Side-chain swaps in a minibinder against a LuxR family regulator

The target is a LuxR family transcriptional regulator from Mycolicibacterium sp. P9-64.

Target sequence: MSAMPVRHVPERESATTHHDALDEAITNAFTAVEPLIRIVARWPHVVAPAYVVVVDRPGHPLRDLVISDLPRDRWPAPFDELARGKAALTARTGMPSRRVLQDRLDLLEPGDPCWFGSVIDTAHGLVVAASGGPEDVDEMISRAVLDLIRIPAVLRAREEALRRGPHKLTFQLP

Starting binder sequence: MTRRERRRARRLARELERALARPGESLSVTRRDFRNLRQLVPELVRVGVRQVGDRIELSSREAA

Structure prediction before any mutation:
Amino acid sequence: MSAMPVRHVPERESATTHHDALDEAITNAFTAVEPLIRIVARWPHVVAPAYVVVVDRPGHPLRDLVISDLPRDRWPAPFDELARGKAALTARTGMPSRRVLQDRLDLLEPGDPCWFGSVIDTAHGLVVAASGGPEDVDEMISRAVLDLIRIPAVLRAREEALRRGPHKLTFQLP
Amino acid sequence: MTRRERRRARRLARELERALARPGESLSVTRRDFRNLRQLVPELVRVGVRQVGDRIELSSREAA
């Protein structure tokens, strides 16, 4: 009469920790943006490398992406140092480098890079910065990477909210 | 940028290079000059930036 169910799902420990999930999100974001960055790199007068860094809010490096047809000794500037400097500025100030340069020059310290190109998600404590192209384009690349990294976390939060039900919080407005 | 604005930005870039080579020297520019400089020159590591009234002073990174 009774038959034991056959389990076809492999027995595997959860392969995903918070760190592993973040690493996977960063890898997927880098994979998705790489073709776009290569198109940008071929634009006239933009033949320098693209250097992208992801750091956490304290400034610890998590990942970087290098897309360059030139060896590092042929780079016209130290784009890796510039990208890390932009990330450090944004991690320290809690705001994109554009906002510092436009509204809060008082927050610049000696040695800070003075270009756009870094963005932040304060809710998840992530900073992305890029160097190698025009400052506006570097910022657009950084924002694209950051948004792509955030997708899994946003979907996970929405899924959890649906499981917990719609009445967890009620806001009362005057 | 117009041709005139580009020529001005190039002059300012040469002046900035000289100022950056000498501790204690600075270049005073407008906000528009500062943006035009950022569009024309390679990214510079560690340029000191300070706002003085309506102008921006640019110097070596150690002259803050």

Every structure and binding effect described here is computed, not measured.

The first variant makes the binder swaps L44M and V49K, and predicted binding is weaker. In the starting design, loop residue L44 rests on target W115, and V49 in strand 2 lies against target L108 and C114. The variant has no reliable placement, so its contacts cannot show which swap matters. The starting design remains the parent, the best design so far and the basis for comparison.

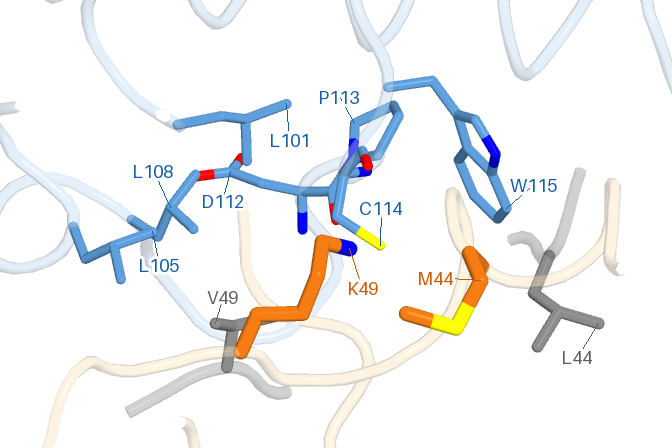
V49K and L44M overlaid on the parent's pose near target L108, C114 and W115, with old side chains gray, new ones orange and target residues blue. These views use one predicted model apiece and draw its polar contacts as dashes; the text goes by what most predictions agree on, which may be fewer bonds.

Combining R35K, R38Q, E43R and V49I is computed to be unfavorable. In the parent's helix 2, R35 forms salt bridges with target E135 and D136, while R38 pairs with target E135 and has a backbone hydrogen bond to target W115. Glutamine cannot keep a salt bridge, which may contribute, but the new contacts are uncertain.

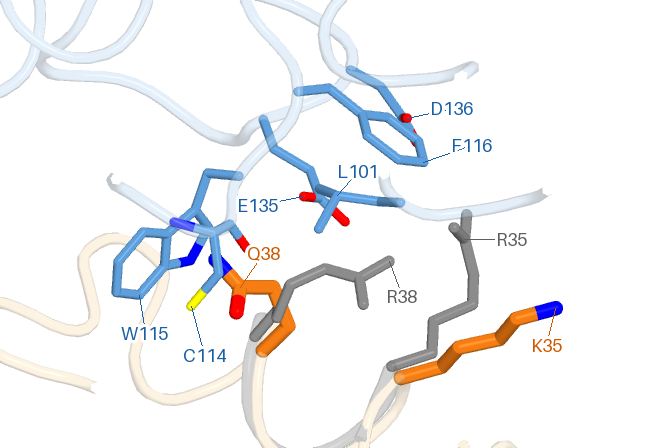
R38Q and R35K overlaid on the parent's pose near target W115, E135 and D136.

With S26R, V49K and R61M, predicted affinity is lower. Binder S26 is a loop residue without a steady partner, V49 covers target L108 and C114, and loop residue R61 leans on target G111. No clear binding mode emerges. V49K is shared with the first variant, suggesting that lysine is a poor substitute in these surroundings, though neither variant tests it alone.

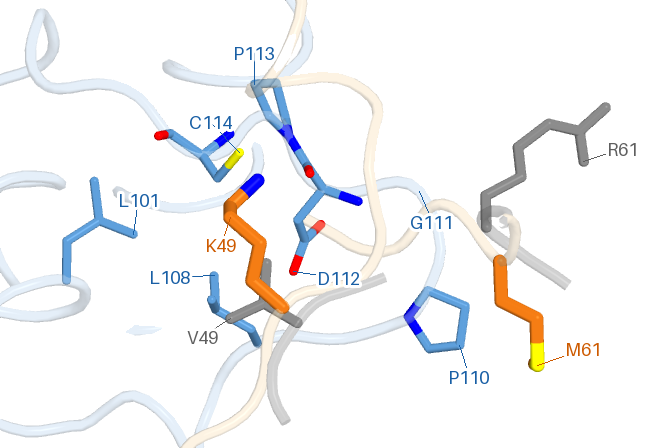
V49K and R61M overlaid on the parent's pose near target L108, G111 and C114.

The pair L44M and R61M is predicted to boost binding. Binder M44 meets target A77 where the leucine met W115, and M61 reaches target P110 as well as G111. Methionine's flexible, nonpolar chain plausibly suits the proline ring, though the two swaps share the credit. Both appeared earlier beside V49K, which adds to the suspicion that the lysine was costly there. This variant becomes the parent.

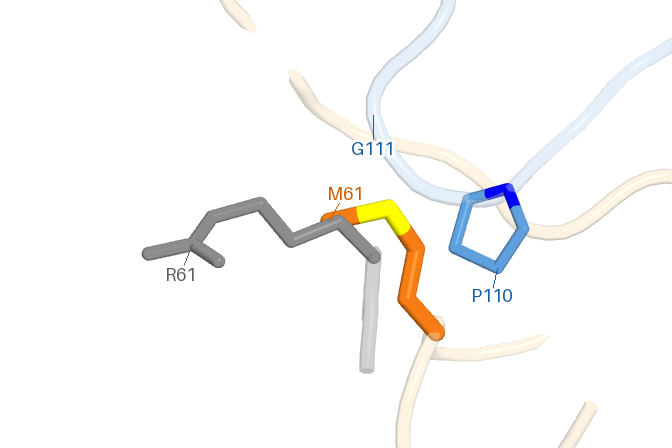
R61M beside target P110 and G111.

Predicted binding is far weaker with R31M, Q39F, E43L and R46H. In the parent's helix 2, R31 hydrogen-bonds to the backbone of target Q102, and Q39 to target E135. Binder loop residue E43 forms a salt bridge with target K86 and a hydrogen bond with target S131, while R46 only grazes the surface. Stripping several polar links at once may explain why the variant finds no dependable position.

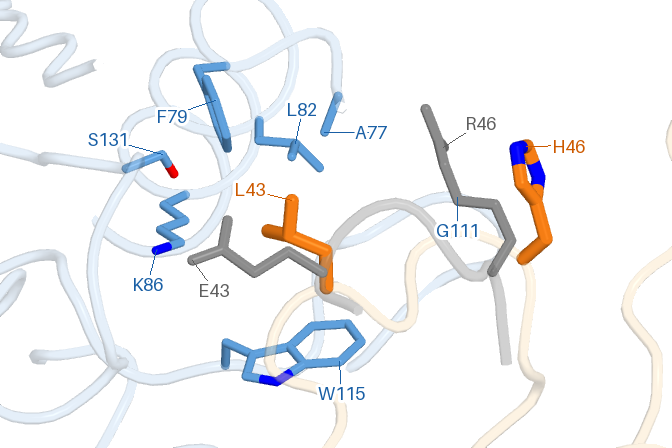
E43L and R46H overlaid on the parent's pose near target L82, K86, G111 and S131.

The loop swaps V41L, E43L and M44Y are predicted to diminish binding. The parent sets V41 against target W115 and M44 against target A77. Leucine at 43 could in principle keep the glutamate's packing against target L82 and W115, but not its polar bonds. That is one possible cost, and the modelled complex is too uncertain to confirm it.

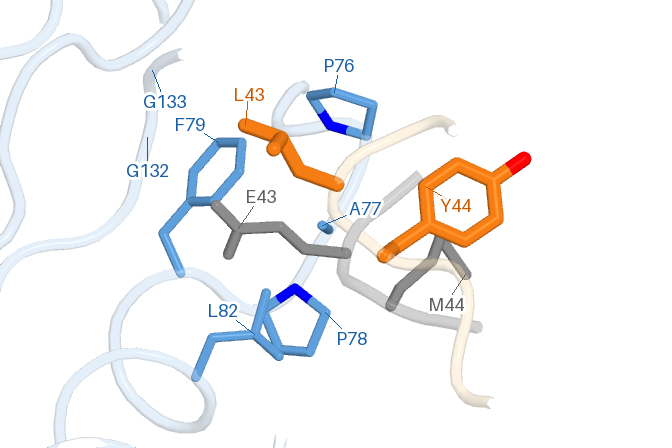
E43L and M44Y near target A77, P78, F79 and L82.

A variant carrying R38L, M44F and V49Y has much lower predicted affinity. Binder R38 lies against target L101, W115 and F116 while pairing with E135, a double role that leucine cannot fill. Both aromatic swaps also add bulk, including where binder V49 fits among target L105, L108 and C114. With the new arrangement unresolved, lost charge and crowding are both plausible causes.

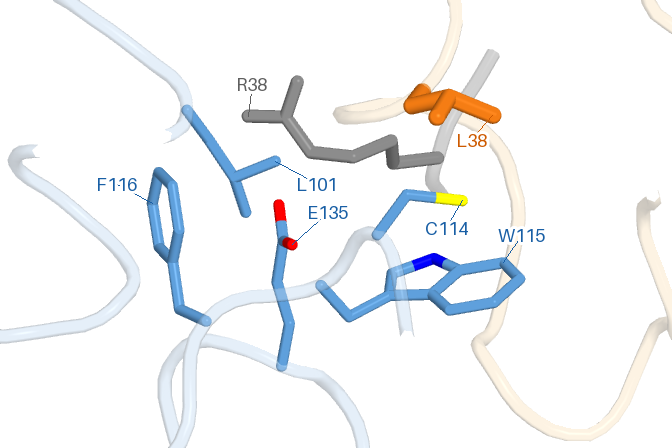
R38L among target L101, W115, F116 and E135.

Together, R35H, E43L, M44V and V49Y are computed to be strongly unfavorable. Histidine is shorter than arginine and mostly neutral, so it is unlikely to preserve binder R35's salt bridges with target E135 and D136. E43L also removes the partner of target K86. The variant cannot be placed reliably, and these losses cannot be separated from the packing changes at 44 and 49.

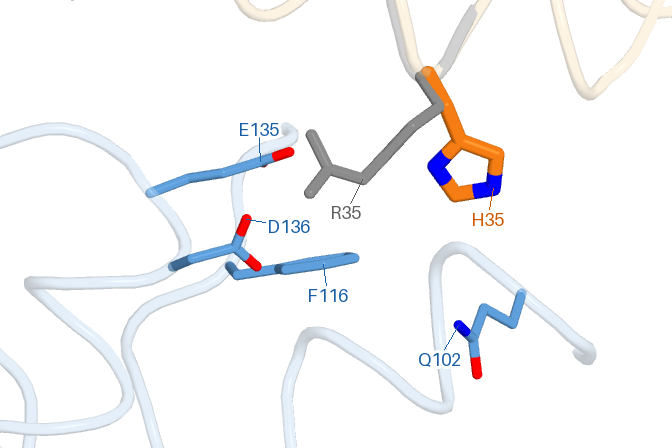
R35H overlaid on the parent's pose near target F116, E135 and D136.

Next come F34L, R35N and P42R, which are predicted to diminish binding sharply. The parent's F34, in helix 2, presses against target L101 and C114, and its P42 only brushes target W115. A smaller side chain at 34 and an uncharged one at 35 could loosen the helix's hold, although no trustworthy complex is available to check.

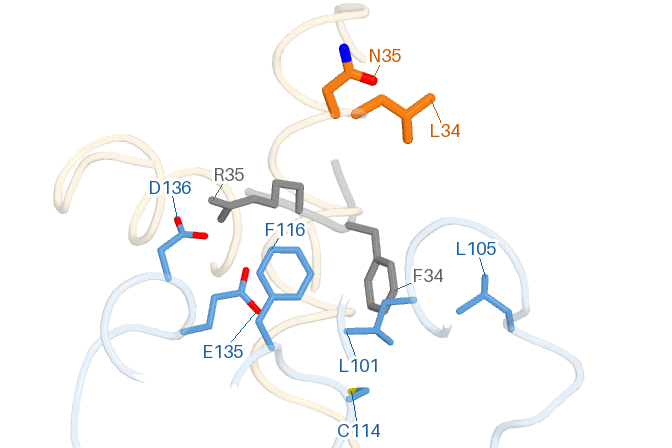
F34L and R35N overlaid on the parent's pose near target L101, C114, E135 and D136.

Predicted affinity is essentially unchanged by V41F, P42G, S60H and M61V. Binder F41 and G42 only skim target W115, H60 has no steady partner, and V61 keeps target P110 but loses G111. Elsewhere, binder E43 gains contacts with target S131 and G132, and V47 with target C114, while R35 leaves target F116. The gains and losses may cancel, and the parent stays.

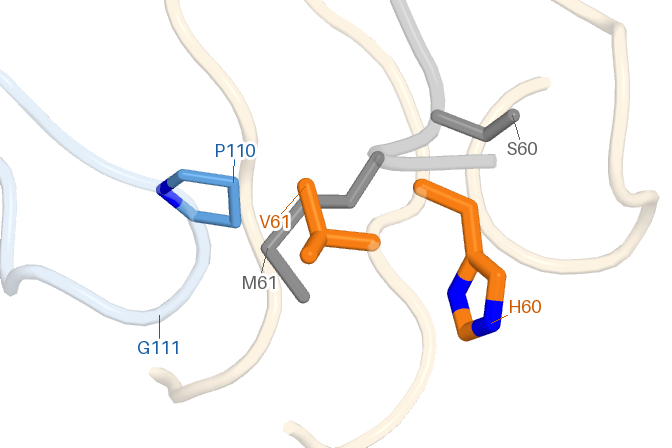
M61V and S60H near target P110 and G111.

With Q39L, V45W and V49K, predicted binding is far stronger. Binder V45 hardly reached target W115, whereas W45 spreads over target P78, L82 and W115, a nonpolar patch suited to a broad ring. Binder K49 lies along target L108, P110 and C114 and hydrogen-bonds to the backbone of P110 and D112, with a further bond between its own backbone and that of P110. Lysine offers both a hydrocarbon stem for packing and an amine for backbone carbonyls.

The binder also shifts, bringing R31 onto target L105 and F34 onto target L105 and L108. Position 39 gives up its hydrogen bond to target E135, R31 its bond to target Q102, and R35 its salt bridge with target D136. Since V49K accompanied losses earlier, its value probably depends on this shifted pose or on the swaps beside it. All three are carried into the new parent.

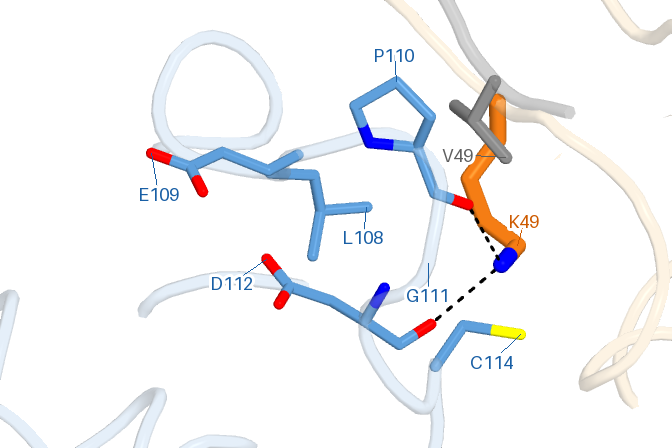
V49K near target L108, P110, D112 and C114, with the old binder overlaid on the new pose.

The swaps F34Y, R35H and Q51H give much lower predicted affinity. Binder F34 now sits among target L105, L108 and C114, where a hydroxyl may be hard to accommodate. The parent's R35 hydrogen-bonds to the target backbone at L101 and Q102, and its Q51, in strand 2, does so at D106. Histidines may not reproduce those bonds, but the variant's geometry is unsettled.

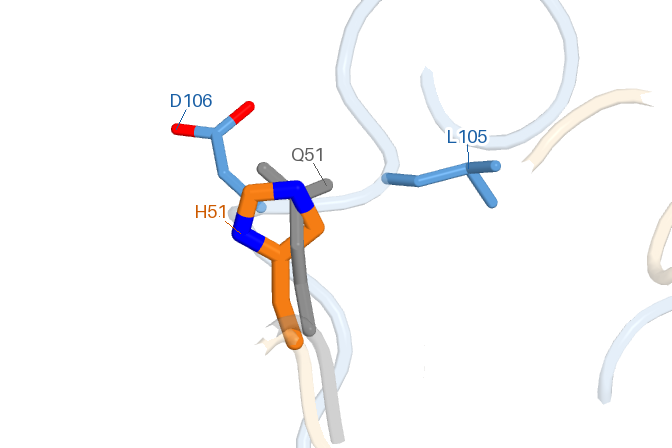
Q51H overlaid on the parent's pose beside target L105 and D106.

Pairing P42G with K49F is computed to be highly unfavorable. Phenylalanine has no side-chain donor for the backbone of target P110 and D112, and no convincing complex forms in the model. Binder P42 makes little contact, and P42G was part of an earlier neutral variant, so losing the lysine is the likelier cause. A more flexible loop could also contribute.

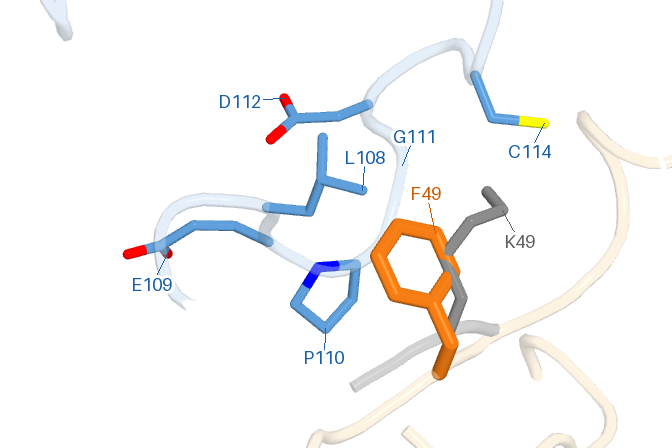
K49F near target L108, P110, D112 and C114.

For R35S with Q51Y, predicted binding is much weaker. Serine is probably too short to replace binder R35's bonds to the backbone of target L101 and Q102, and tyrosine puts a large ring where binder Q51 fits against target L105 and D106. Where this variant sits is unclear, and either swap could be responsible.

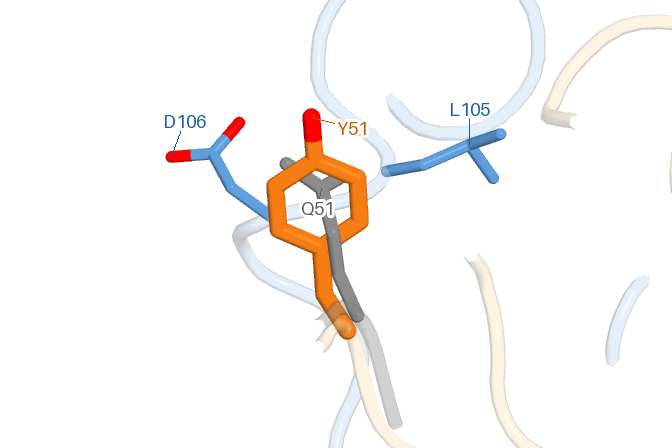
Q51Y overlaid on the parent's pose beside target L105 and D106.

The set R38Y, W45L, K49V and R50L is predicted to diminish binding greatly. It removes the binder's charge facing target E135 at position 38, shrinks the side chain covering target P78, L82 and W115, and deletes the amine at 49. Binder R50 had only a glancing contact with target P110. Disturbing three anchors together probably accounts for the lack of a well-defined pose.

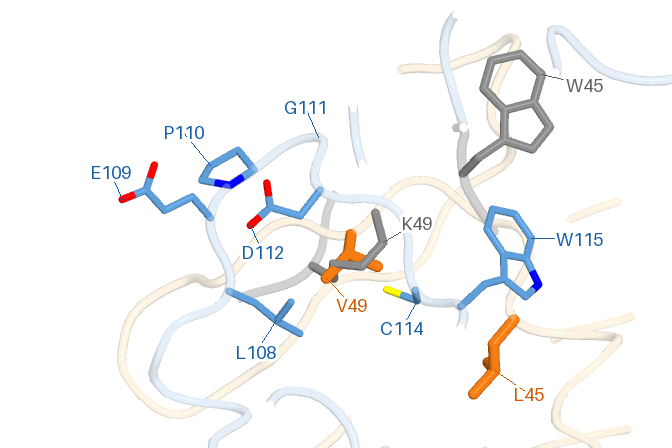
K49V and W45L near target P110, D112, C114 and W115.

Predicted affinity is higher with R10E, E15R, I56V and A64F. At the binder's C terminus, F64 rests on target P110, where alanine made no steady contact. In strand 3, V56 largely withdraws from target L105, and binder Q51 loses its hydrogen bond to target D106. Positions 10 and 15 in helix 1 stay off the interface. Aromatic rings pack well on proline, making A64F an appealing explanation, but it is not tested alone. All four swaps pass into the parent.

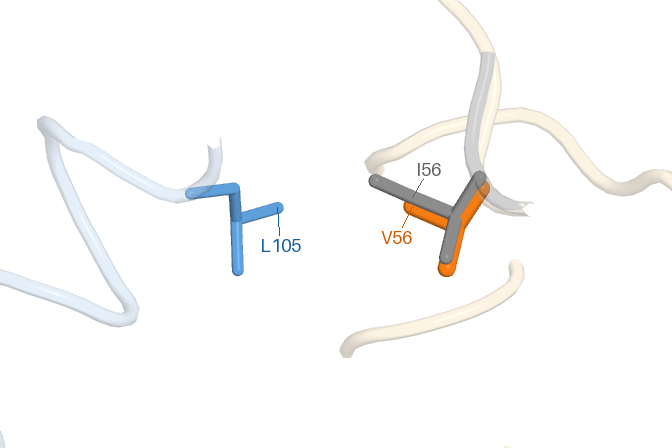
I56V beside target L105.

A variant with A19V, A21E and E62D is computed to be strongly unfavorable. Binder positions 19 and 21 lie in helix 1 and position 62 in a loop, and none has a steady target contact before or after. The binder adopts a different pose, for reasons the contacts do not reveal. The parent is kept.

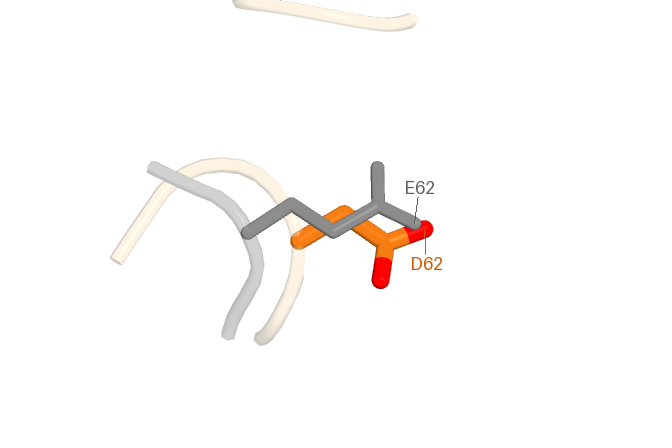
E62D with the old binder overlaid on the new pose and no target residue near enough to draw.

The best design carries R10E, E15R, Q39L, L44M, V45W, V49K, I56V, R61M and A64F. Its predicted binding is far stronger than the starting design's, and its modelled interface is well defined.

Final binder sequence: MTRRERRRAERLARRLERALARPGESLSVTRRDFRNLRLLVPEMWRVGKRQVGDRVELSSMEAF

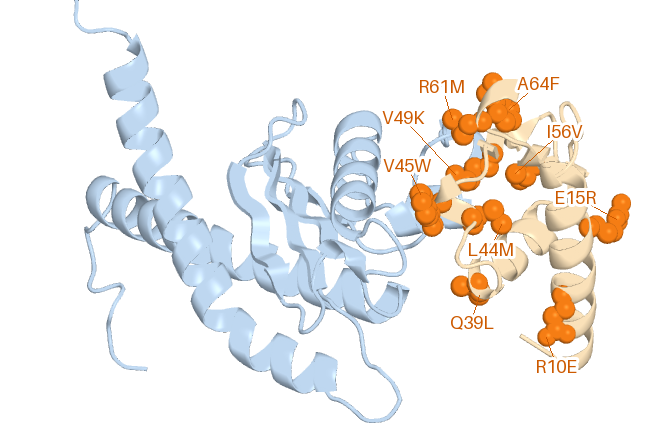
The final complex, with the target pale blue, the binder pale orange and side chains that differ from the start as orange spheres.

The predictions favor a binder that covers the target's nonpolar patches and hydrogen-bonds to its exposed backbone. In binder helix 2, that means phenylalanine at 34 against target L105, L108 and C114, with R31 also resting on L105. It also means long hydrogen-bond donors at 35 and 38: R35 reaches the backbone of target L101 and Q102, while R38 bonds to target C114 and W115 and pairs with E135.

In the following loop and strand, the favored combination is a large aromatic at 45 over target A77, P78, L82 and W115, methionine at 44 against target C114 and W115, and lysine at 49 bonded to the backbone of target P110 and D112. That lysine appears in a gain only when introduced with W45 and L39. Binder Q51 fits against target L105 and D106, and binder R50, M61 and F64 gather around target P110.

The predictions disfavor variants that replace binder F34, R35, R38, E43 or Q51, or put an aromatic ring at 49, although each of those swaps was tried only in combination. They also argue against treating positions away from the interface as free to change, since swaps there can alter the pose and sharply weaken predicted binding.